A protein surface that mixes nonpolar patches with charged side chains poses a double problem: a binder must cover the first without stripping water from the second and leaving them unpartnered. Such a surface was offered to a nanobody by an alkyl hydroperoxide reductase subunit C/thiol specific antioxidant domain-containing protein from Burkholderiaceae. All structures and binding outcomes described here were computed, and none was measured.

The target sequence was: MRETGQLSGRGGEVDVIDASVPLLSHDYTHRYLRDVMGRRGLIVIGVDKAGERGFQMLYRFSDICDRLEACGVNVIFVYQKESARHVHDATSRSGARYRQRPCLFLDDDGQFFVGPPHPKSLRVVYLDRDMRRLDTAEIAVRNETWDPLLRAFFAQVIASVMH

The starting nanobody, numbered sequentially and not by an antibody scheme, was: QVQLVESGGGSVQAGGSLRLSCAASGTTSSIVLYGWFRQAPGKEREGVAALAVAIGMAYYADSVKGRFTVSLDNAKNTVYLQMNSLKPEDTALYYCAAFTGVSTRLYVDLDYFYWGQGTQVTVSA

The two are predicted to dock like this:
């Protein structure tokens, strides 16, 4: 069953996600994007490969994610089903706070992201409340270059909503 | 179009301080993030610090936290990197970078930043 579903893009050519596909949260419940949508939108970060400590992204970006959420833009991280052990490990090692955060998800069906990712990349999508794609980027994860690139994407979203 | 000019590099003994400057010109009102990067010989370029302009929020690589501070003078369109307690491993060519929010791309790399020419920092033991 499809929810409000079909993404529409701003300046983009290719739909990146299927909003009708539920995601598996760290607490083993399925949730839809509508369940985590913010009043000014939602940023979805697809992680195609979890490195040794790749799930520490919540720590790495917690401050800017808090600022985005204060501006009404929620942020979630979506991992491939091959990363299920890493998602569980991240919540176990991060303590109770992260086990209660509805921000880590698995694409356990493999149907949420449309099309194959570039290897070793992050797929980032900013959605409005109607699940329309406002912006998107695919960021190569090579050494530390991905961090400032993702921060640049976040900074652009903040700038767009703080007018 | 954004142009960036770094200055303030030099040689210093370990434990010393330097302040780098990066003067931005052109369409600077479109800049959403400034970054400082560095590249040591034989290594890849790495991010050192960043400043999200709209919220004034600074970010630092773990290796420089507590020692480096990034700031922006909006009136002069100049971003600074104050580097304290310098170590020999901080020796590198330091680059200023700016991102203007060119998004909606299928993949993004450092080539989407505007770059200065770099300024050398050398820290002797």
């Amino acid at each position: 069953m499809r929810e409000t579903g079909q993404l529409s893009g701003r300046g983009g050519e290719v739909d990146v996600i299927d909003a009708s596909v539920p995601l598996l949260s760290h607490d083993y419940t399925h949730r839809y994007l509508r369940d985590v949508m913010g009043r000014r939108g939602l940023i979805v970060i697809g992680v195609d490969k979890a490195g040794e400590r790749g799930f520490q992204m919540l720590y790495r970006f917690s401050d800017i994610c808090d600022r985005l959420e204060a501006c009404g833009v929620n942020v979630i991280f979506v991992y491939q089903k091959e990363s299920a052990r890493h998602v569980h490990d991240a919540t176990s090692r991060s303590g109770a706070r992260y086990r209660q955060r509805p921000c880590l998800f698995l694409d356990d069906d493999g149907q949420f992201f449309v099309g194959p990712p570039h290897p070793k990349s992050l797929r980032v999508v900013y959605l409005d409340r109607d699940m329309r794609r406002l912006d998107t980027a695919e960021i190569a994860v090579r050494n530390e270059t991905w961090d400032p690139l993702l921060r640049a994407f976040f900074a652009q979203v903040i700038a767009s909503v703080m007018h | 179009q954004v142009q960036l000019v770094e200055s303030g590099g030099g040689s210093v003994q370990a434990g010393g301080s330097l302040r780098l400057s990066c003067a931005a010109s052109g369409t600077t009102s479109s800049i959403v993030l400034y970054g400082w990067f560095r590249q040591a010989p034989g290594k890849e370029r790495e991010g050192v610090a960043a400043l999200a302009v709209a919220i004034g929020m600074a970010y630092y690589a773990d290796s420089v936290k507590g020692r480096f501070t990034v700031s922006l003078d909006n009136a002069k369109n100049t971003v600074y990197l104050q580097m304290n307690s310098l170590k020999p491993e901080d020796t590198a060519l330091y680059y200023c970078a700016a991102f203007t929010g060119v998004s909606t791309r299928l993949y993004v790399d450092l080539d989407y930043f505007y770059w200065g020419q770099g300024t050398q920092v050398t820290v002797s033991a």

In the starting model, the binder's CDR1 and CDR2 loops lay against target helices, around Asp63 to Arg67 and Arg151 to Ala159, while CDR3 followed the target strand from Asp135 to Glu138. Each mutant was made from the best design so far, the incumbent.

The first mutant combined Ser103Ala and Tyr107Phe in CDR3, where the serine had hydrogen-bonded to target Asp135 and the tyrosine had rested on Glu138. It was predicted to bind far worse, and no reliable pose emerged. Each edit deleted a hydroxyl, so lost hydrogen bonding was a possible cause, though neither could be singled out.

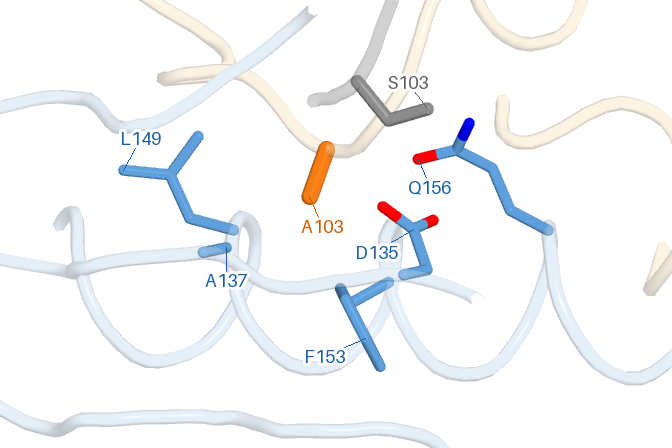
Ser103Ala is shown near target Asp135 and Ala137, with the old side chain gray, the new one orange and target residues blue. These views use one predicted model apiece and draw its polar contacts as dashes; a bond that most other predictions lack is treated as absent in the text.

Leu33Trp enlarged a CDR1 residue seated on target Arg151, Ala152 and Ala155, while Asp109Phe replaced a CDR3 residue that grazed Arg142 and Leu149. The calculation strongly disfavored the pair. The complex could not be modeled with confidence, leaving crowding of the helix by tryptophan as a conjecture.

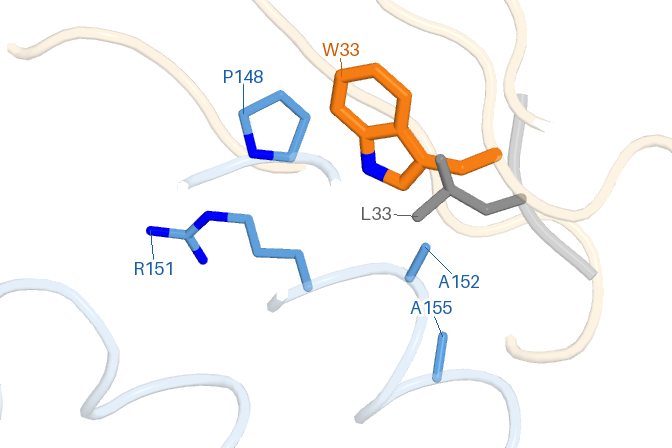
Leu33Trp is shown with target Pro148, Arg151, Ala152 and Ala155.

Next came Thr104Gly and Leu110Asp in CDR3. The threonine had made a backbone hydrogen bond to target Asp135, and the leucine had lain against Thr145 and Leu149. This mutant came out ahead in the prediction and became the incumbent. Gly104 kept the backbone bond, while Asp110 formed a salt bridge with target Arg142 and a hydrogen bond to Asn143. A carboxylate plausibly suited this polar loop, although the glycine and repacking elsewhere may have contributed.

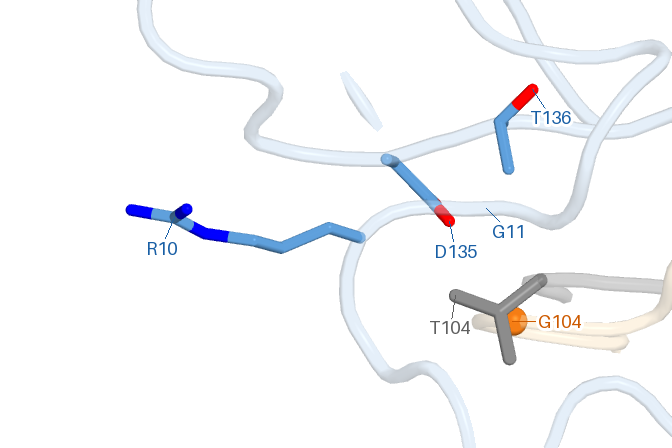
Thr104Gly is shown with target Arg10, Gly11, Asp135 and Thr136.

Ala52Leu in CDR2 was paired with Tyr107Asn in CDR3. The alanine had scarcely reached target Ala155, and the tyrosine now lay on His118 and Ala140. Binding was predicted to be tighter, and both edits were carried forward. Leu52 reached target Arg151 and Ala155, probably filling space beside the helix, and Asn107 made a main-chain hydrogen bond with Glu138. The binder's framework Arg45 also gained a salt bridge to target Glu144, so the benefit had several possible sources.

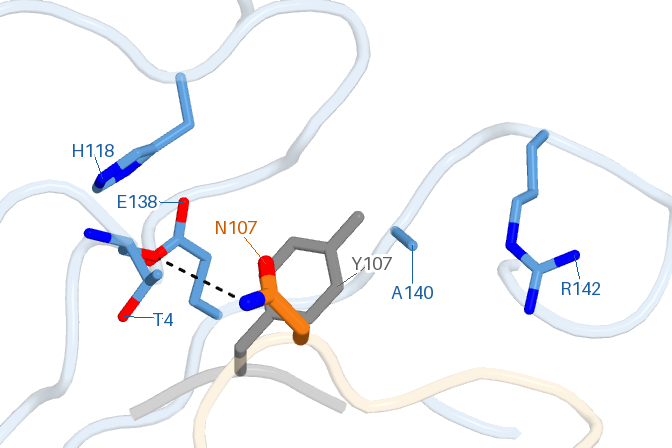
Tyr107Asn is shown with target His118, Glu138, Ala140 and Arg142.

Tyr59Trp changed a CDR2 ring that leaned on target Arg151, and Gly101Asn added a side chain where CDR3 brushed Gln156. The mutant fell far behind in the prediction. Trp59 still met Arg151 and Asn101 still hardly reached Gln156, so the contacts did not explain the loss.

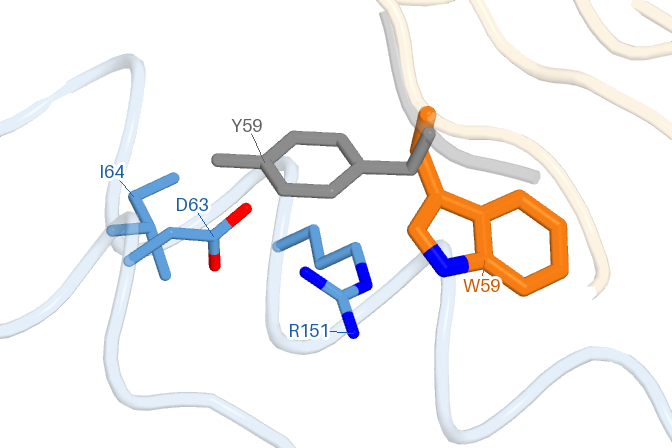
Tyr59Trp is shown with target Asp63, Ile64 and Arg151.

Leu106Trp and Asp109Val altered CDR3 residues with only glancing contacts, the leucine to target Gln6 and Glu138, the aspartate to Ala140, Thr145 and Leu149. Much weaker binding was predicted, with no dependable pose. The bulky indole or the branched valine may have disturbed the shape of the loop.

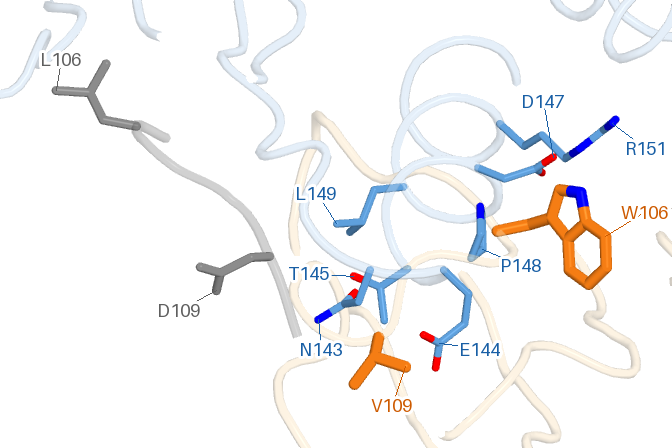
Leu106Trp and Asp109Val are laid onto the earlier pose, with target Asn143, Thr145 and Leu149.

Val108Asp was combined with Asp110Leu, a return to the starting residue. In CDR3, Val108 had paired its backbone with target Glu138 and Ala140 and touched Leu149, while Asp110 had hydrogen-bonded to Asn143 and Thr145. The prediction was about level, and the incumbent stayed. The binder shifted, leaving Asp108 just within reach of target Arg10 and Leu110 without a lasting partner. New contacts, from binder Ile55 to target Ala159 and binder Tyr112 to target Thr4, may have compensated. Asp110 was apparently not indispensable.

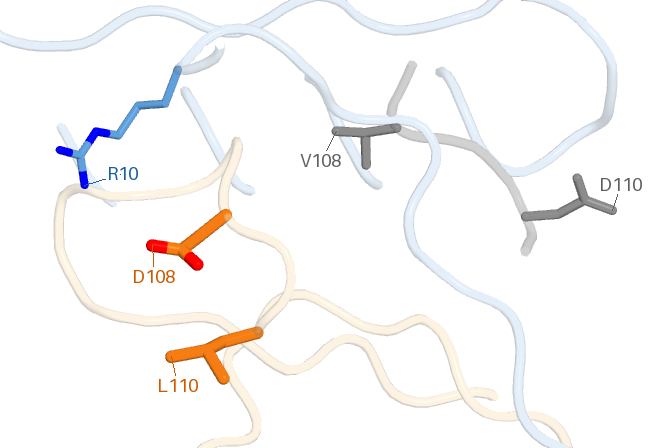
Val108Asp and Asp110Leu are shown with target Arg10, the old binder laid onto the new pose.

Gly101Leu and Val102Ser changed neighbors in CDR3, of which the glycine had skimmed target Gln156 and the valine had rested on Phe153. The calculation favored this mutant, making it the incumbent. In a shifted pose, Leu101 lay against Gln156, Ser102 had no stable contact, and hydrogen bonds to target Asp135 and Thr136 were lost. Leucine may have offered the glutamine a nonpolar surface that glycine and asparagine could not, but its effect was inseparable from the serine's.

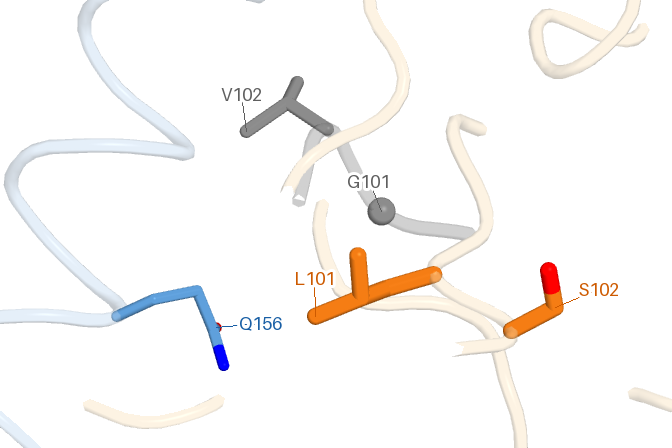
Gly101Leu and Val102Ser are shown with target Gln156, the old binder laid onto the new pose.

Tyr59Trp then recurred alongside Asp109Phe. The tyrosine still leaned on target Arg151, and the aspartate had no consistent partner. This mutant was predicted to bind worse. Trp59 stayed on Arg151 and Phe109 added contact with target Ala137 and Glu138, which left the decline unexplained. A second setback with tryptophan suggested that position 59 preferred the smaller tyrosine, although Asp109Phe had also appeared in an earlier loss.

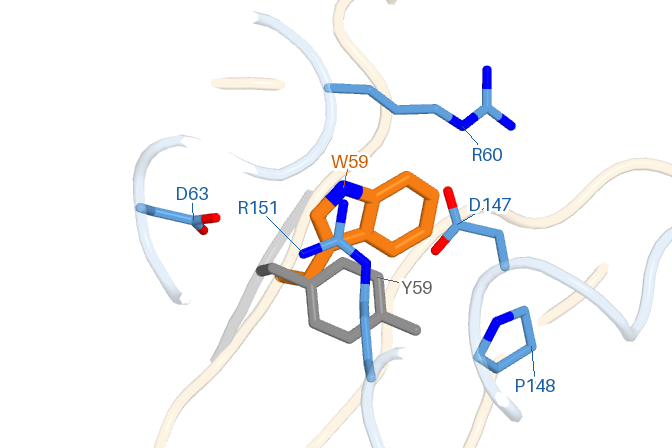
Tyr59Trp is shown with target Arg60, Asp63, Asp147 and Arg151.

In CDR3, Arg105Lys changed a residue in faint contact with target Asp135, and Phe113Asp replaced a ring nestled against Thr145, Pro148 and Leu149. The pair was heavily disfavored by the calculation and could not be placed reliably. The likelier cause was the exchange of an aromatic ring for a charge on a largely nonpolar patch, where a carboxylate would shed water for little return.

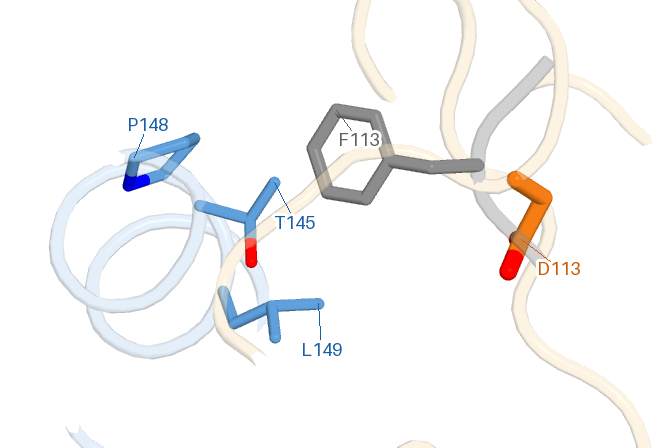
Phe113Asp is laid onto the earlier pose beside target Thr145, Pro148 and Leu149.

Leu52Gln and Val108Tyr followed. The CDR2 leucine had covered target Arg151 and Ala155, and the CDR3 valine Ile139 and Leu149. The mutant came out far behind in the prediction. Yet Gln52 kept the same neighbors, and Tyr108 spread farther, onto target Ala137, Ala152 and Phe153. Burying a polar amide or accommodating the large ring may have cost more than the added contact repaid.

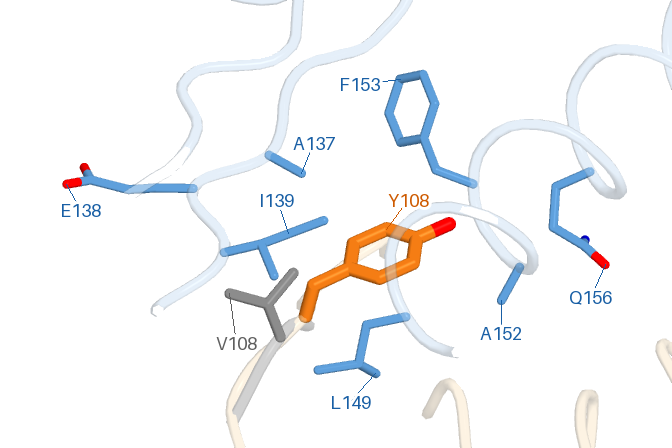
Val108Tyr is shown with target Ala137, Ile139, Leu149, Ala152 and Phe153.

Ile55Ser and Tyr59Ala shortened two CDR2 side chains, the first lying on target Ala155, Ile158 and Ala159, the second on Arg151. Predicted binding was far weaker, and no trustworthy pose was found. Removing so much nonpolar surface probably deprived the loop of its seat on the helix.

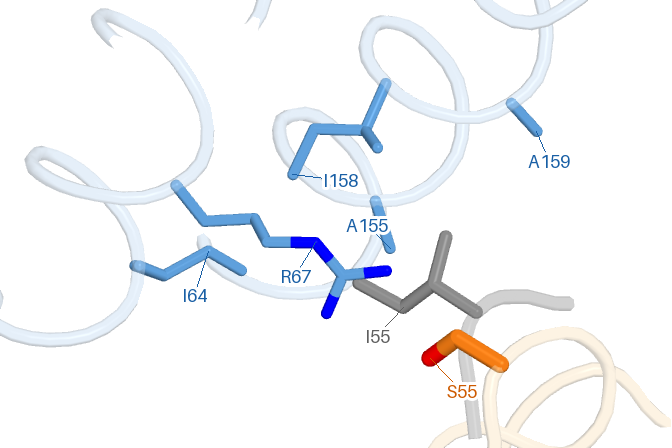
Ile55Ser is laid onto the earlier pose beside target Ala155, Ile158 and Ala159.

Leu52Ile moved the branch point of the side chain facing target Arg151 and Ala155, while Gly104Asn changed a CDR3 residue by then without a regular contact. The calculation put this mutant far behind. The pose moved, with Ile52 touching target Ile64 and Ala155 and Asn104 making a backbone hydrogen bond to Asp135. Binder Phe37 and Arg45 both lost hold of target Glu144, salt bridge included, which may have outweighed the new contacts. Either edit could have driven the shift.

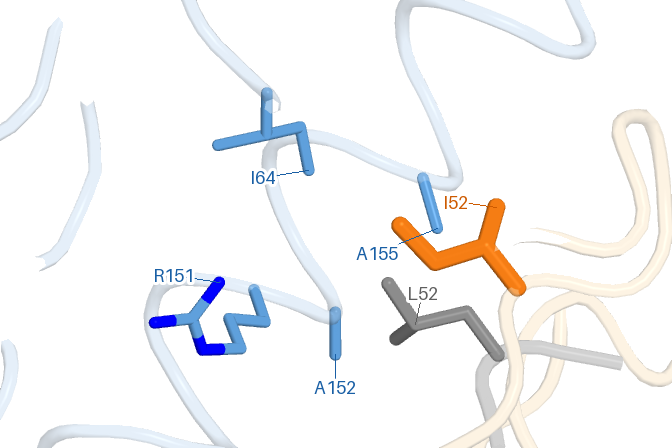
Leu52Ile is shown with target Ile64, Arg151, Ala152 and Ala155.

Leu106Ser and Asn107Thr replaced a CDR3 leucine that rested on target Phe153 and an asparagine that grazed Ser8. Predicted binding hardly changed, and the incumbent was kept. The pose shifted, and neither new residue held a steady contact, suggesting that the leucine's contact with Phe153 was dispensable.

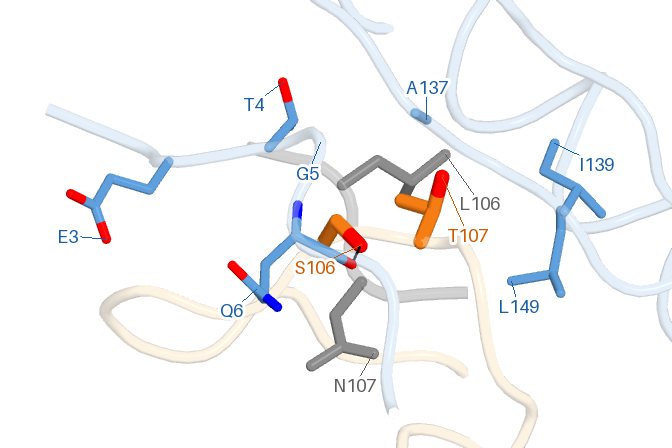
Leu106Ser and Asn107Thr are shown with target Gln6, Ala137, Ile139 and Leu149.

Ala54Trp in CDR2 accompanied another appearance of Val108Tyr. The alanine had lightly touched target Gln156 and Ala159, and the valine had sat on Ile139 and Leu149. The calculation found little difference, so neither edit was retained. Trp54 met target Gln156, and Tyr108 added Ala137 and Phe153 to the valine's contacts. Since tyrosine was tolerated here, Leu52Gln became the likelier cause of the earlier loss, unless Trp54 masked a penalty.

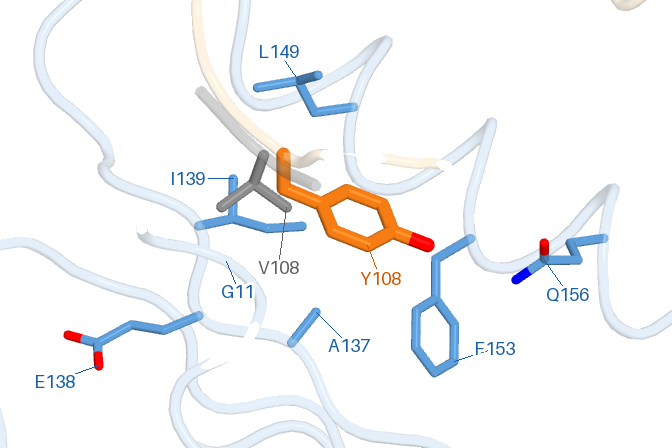
Val108Tyr is shown with target Ala137, Ile139, Leu149 and Phe153.

Phe99Tyr and Leu106Arg altered CDR3 where the phenylalanine had covered target Leu149 and Ala152 and the leucine had met Phe153. The mutant was predicted to bind about as well as the incumbent, which remained. Tyr99 kept the ring's contacts, Arg106 formed a salt bridge with target Glu13, and binder Asp109 gained one with target Arg142. These charge pairs may only have repaid the cost of displacing water.

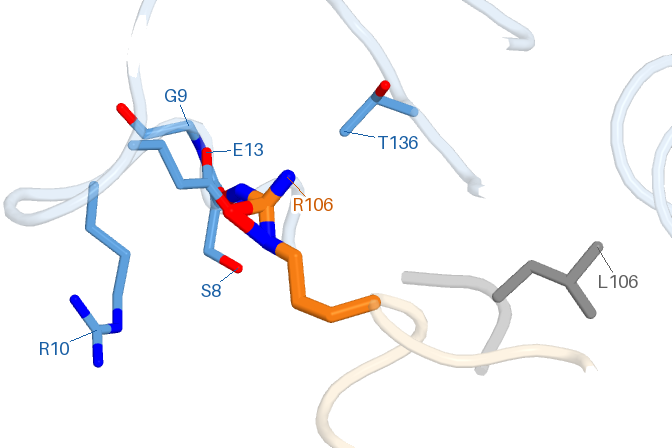
Leu106Arg is shown with target Ser8, Arg10 and Glu13, the old binder laid onto the new pose.

Ile55Phe and Tyr59Asn changed the CDR2 isoleucine on target Ala155, Ile158 and Ala159 and the tyrosine on Arg151. Far worse binding was predicted, without a credible pose. The rigid phenyl ring may have fitted the helix poorly, or asparagine may have been too small to replace the tyrosine's broad face.

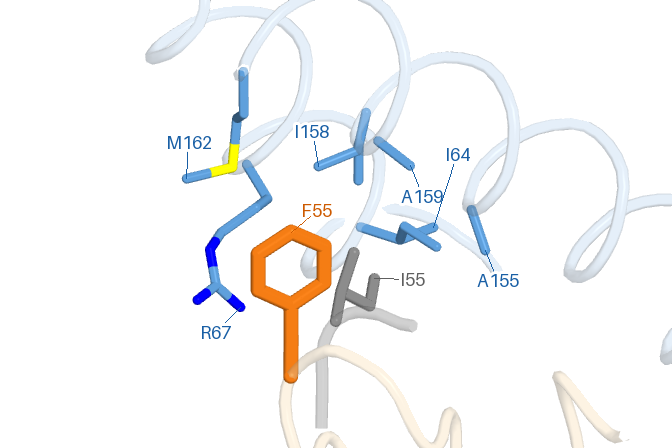
Ile55Phe is shown with target Ile64, Arg67, Ala155, Ile158 and Ala159.

The best design overall carried Ala52Leu, Gly101Leu, Val102Ser, Thr104Gly, Tyr107Asn and Leu110Asp. It was predicted to bind far better than the start, with a confidently modeled interface.

Its sequence was: QVQLVESGGGSVQAGGSLRLSCAASGTTSSIVLYGWFRQAPGKEREGVAALLVAIGMAYYADSVKGRFTVSLDNAKNTVYLQMNSLKPEDTALYYCAAFTLSSGRLNVDDDYFYWGQGTQVTVSA

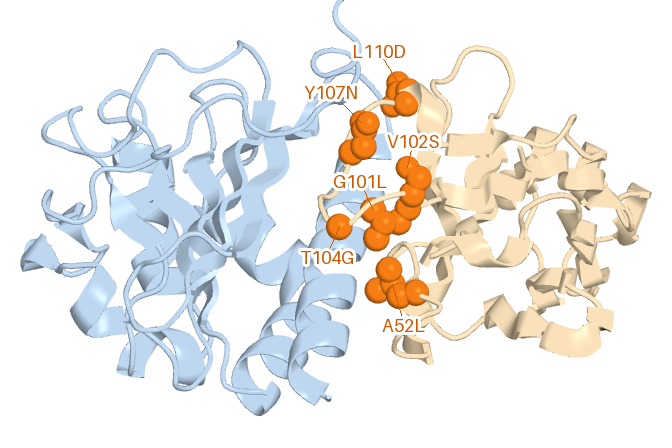
The final complex is shown with the target pale blue, the binder pale orange and side chains that differ from the start as orange spheres.

The predictions favored a binder that covered the target helix from Thr145 to Ala159 with well-fitted, mostly nonpolar side chains. Among the aliphatic residues, binder Leu33 met target Pro148, Leu52 met Arg151 and Ala155, Ile55 reached Ile158 and Ala159, and Leu101 met Gln156. Among the aromatics, binder Tyr59 lay on target Arg151, while Phe99 and Phe113 gathered around Leu149. Binder Met57 extended the interface to target Asp63 and Ile64. At the target's polar loop, the favored design supplied complementary charges, with binder Asp110 facing Arg142 and binder Arg45 facing Glu144, although one mutant gave up the aspartate at no net cost.

The calculation disfavored every mutant that replaced Tyr59, as well as those with glutamine or isoleucine at binder position 52, serine or phenylalanine at 55, tryptophan at 33, a nonpolar residue at 109 or aspartate at 113. Positions 106 and 108 appeared more tolerant, though the mutant with tryptophan at 106 fared badly. Because edits came in pairs, these preferences remained inferences. Extra bulk or extra contacts did not by themselves improve predicted binding, which was best served by close nonpolar packing on the helix and matched charges at its edge.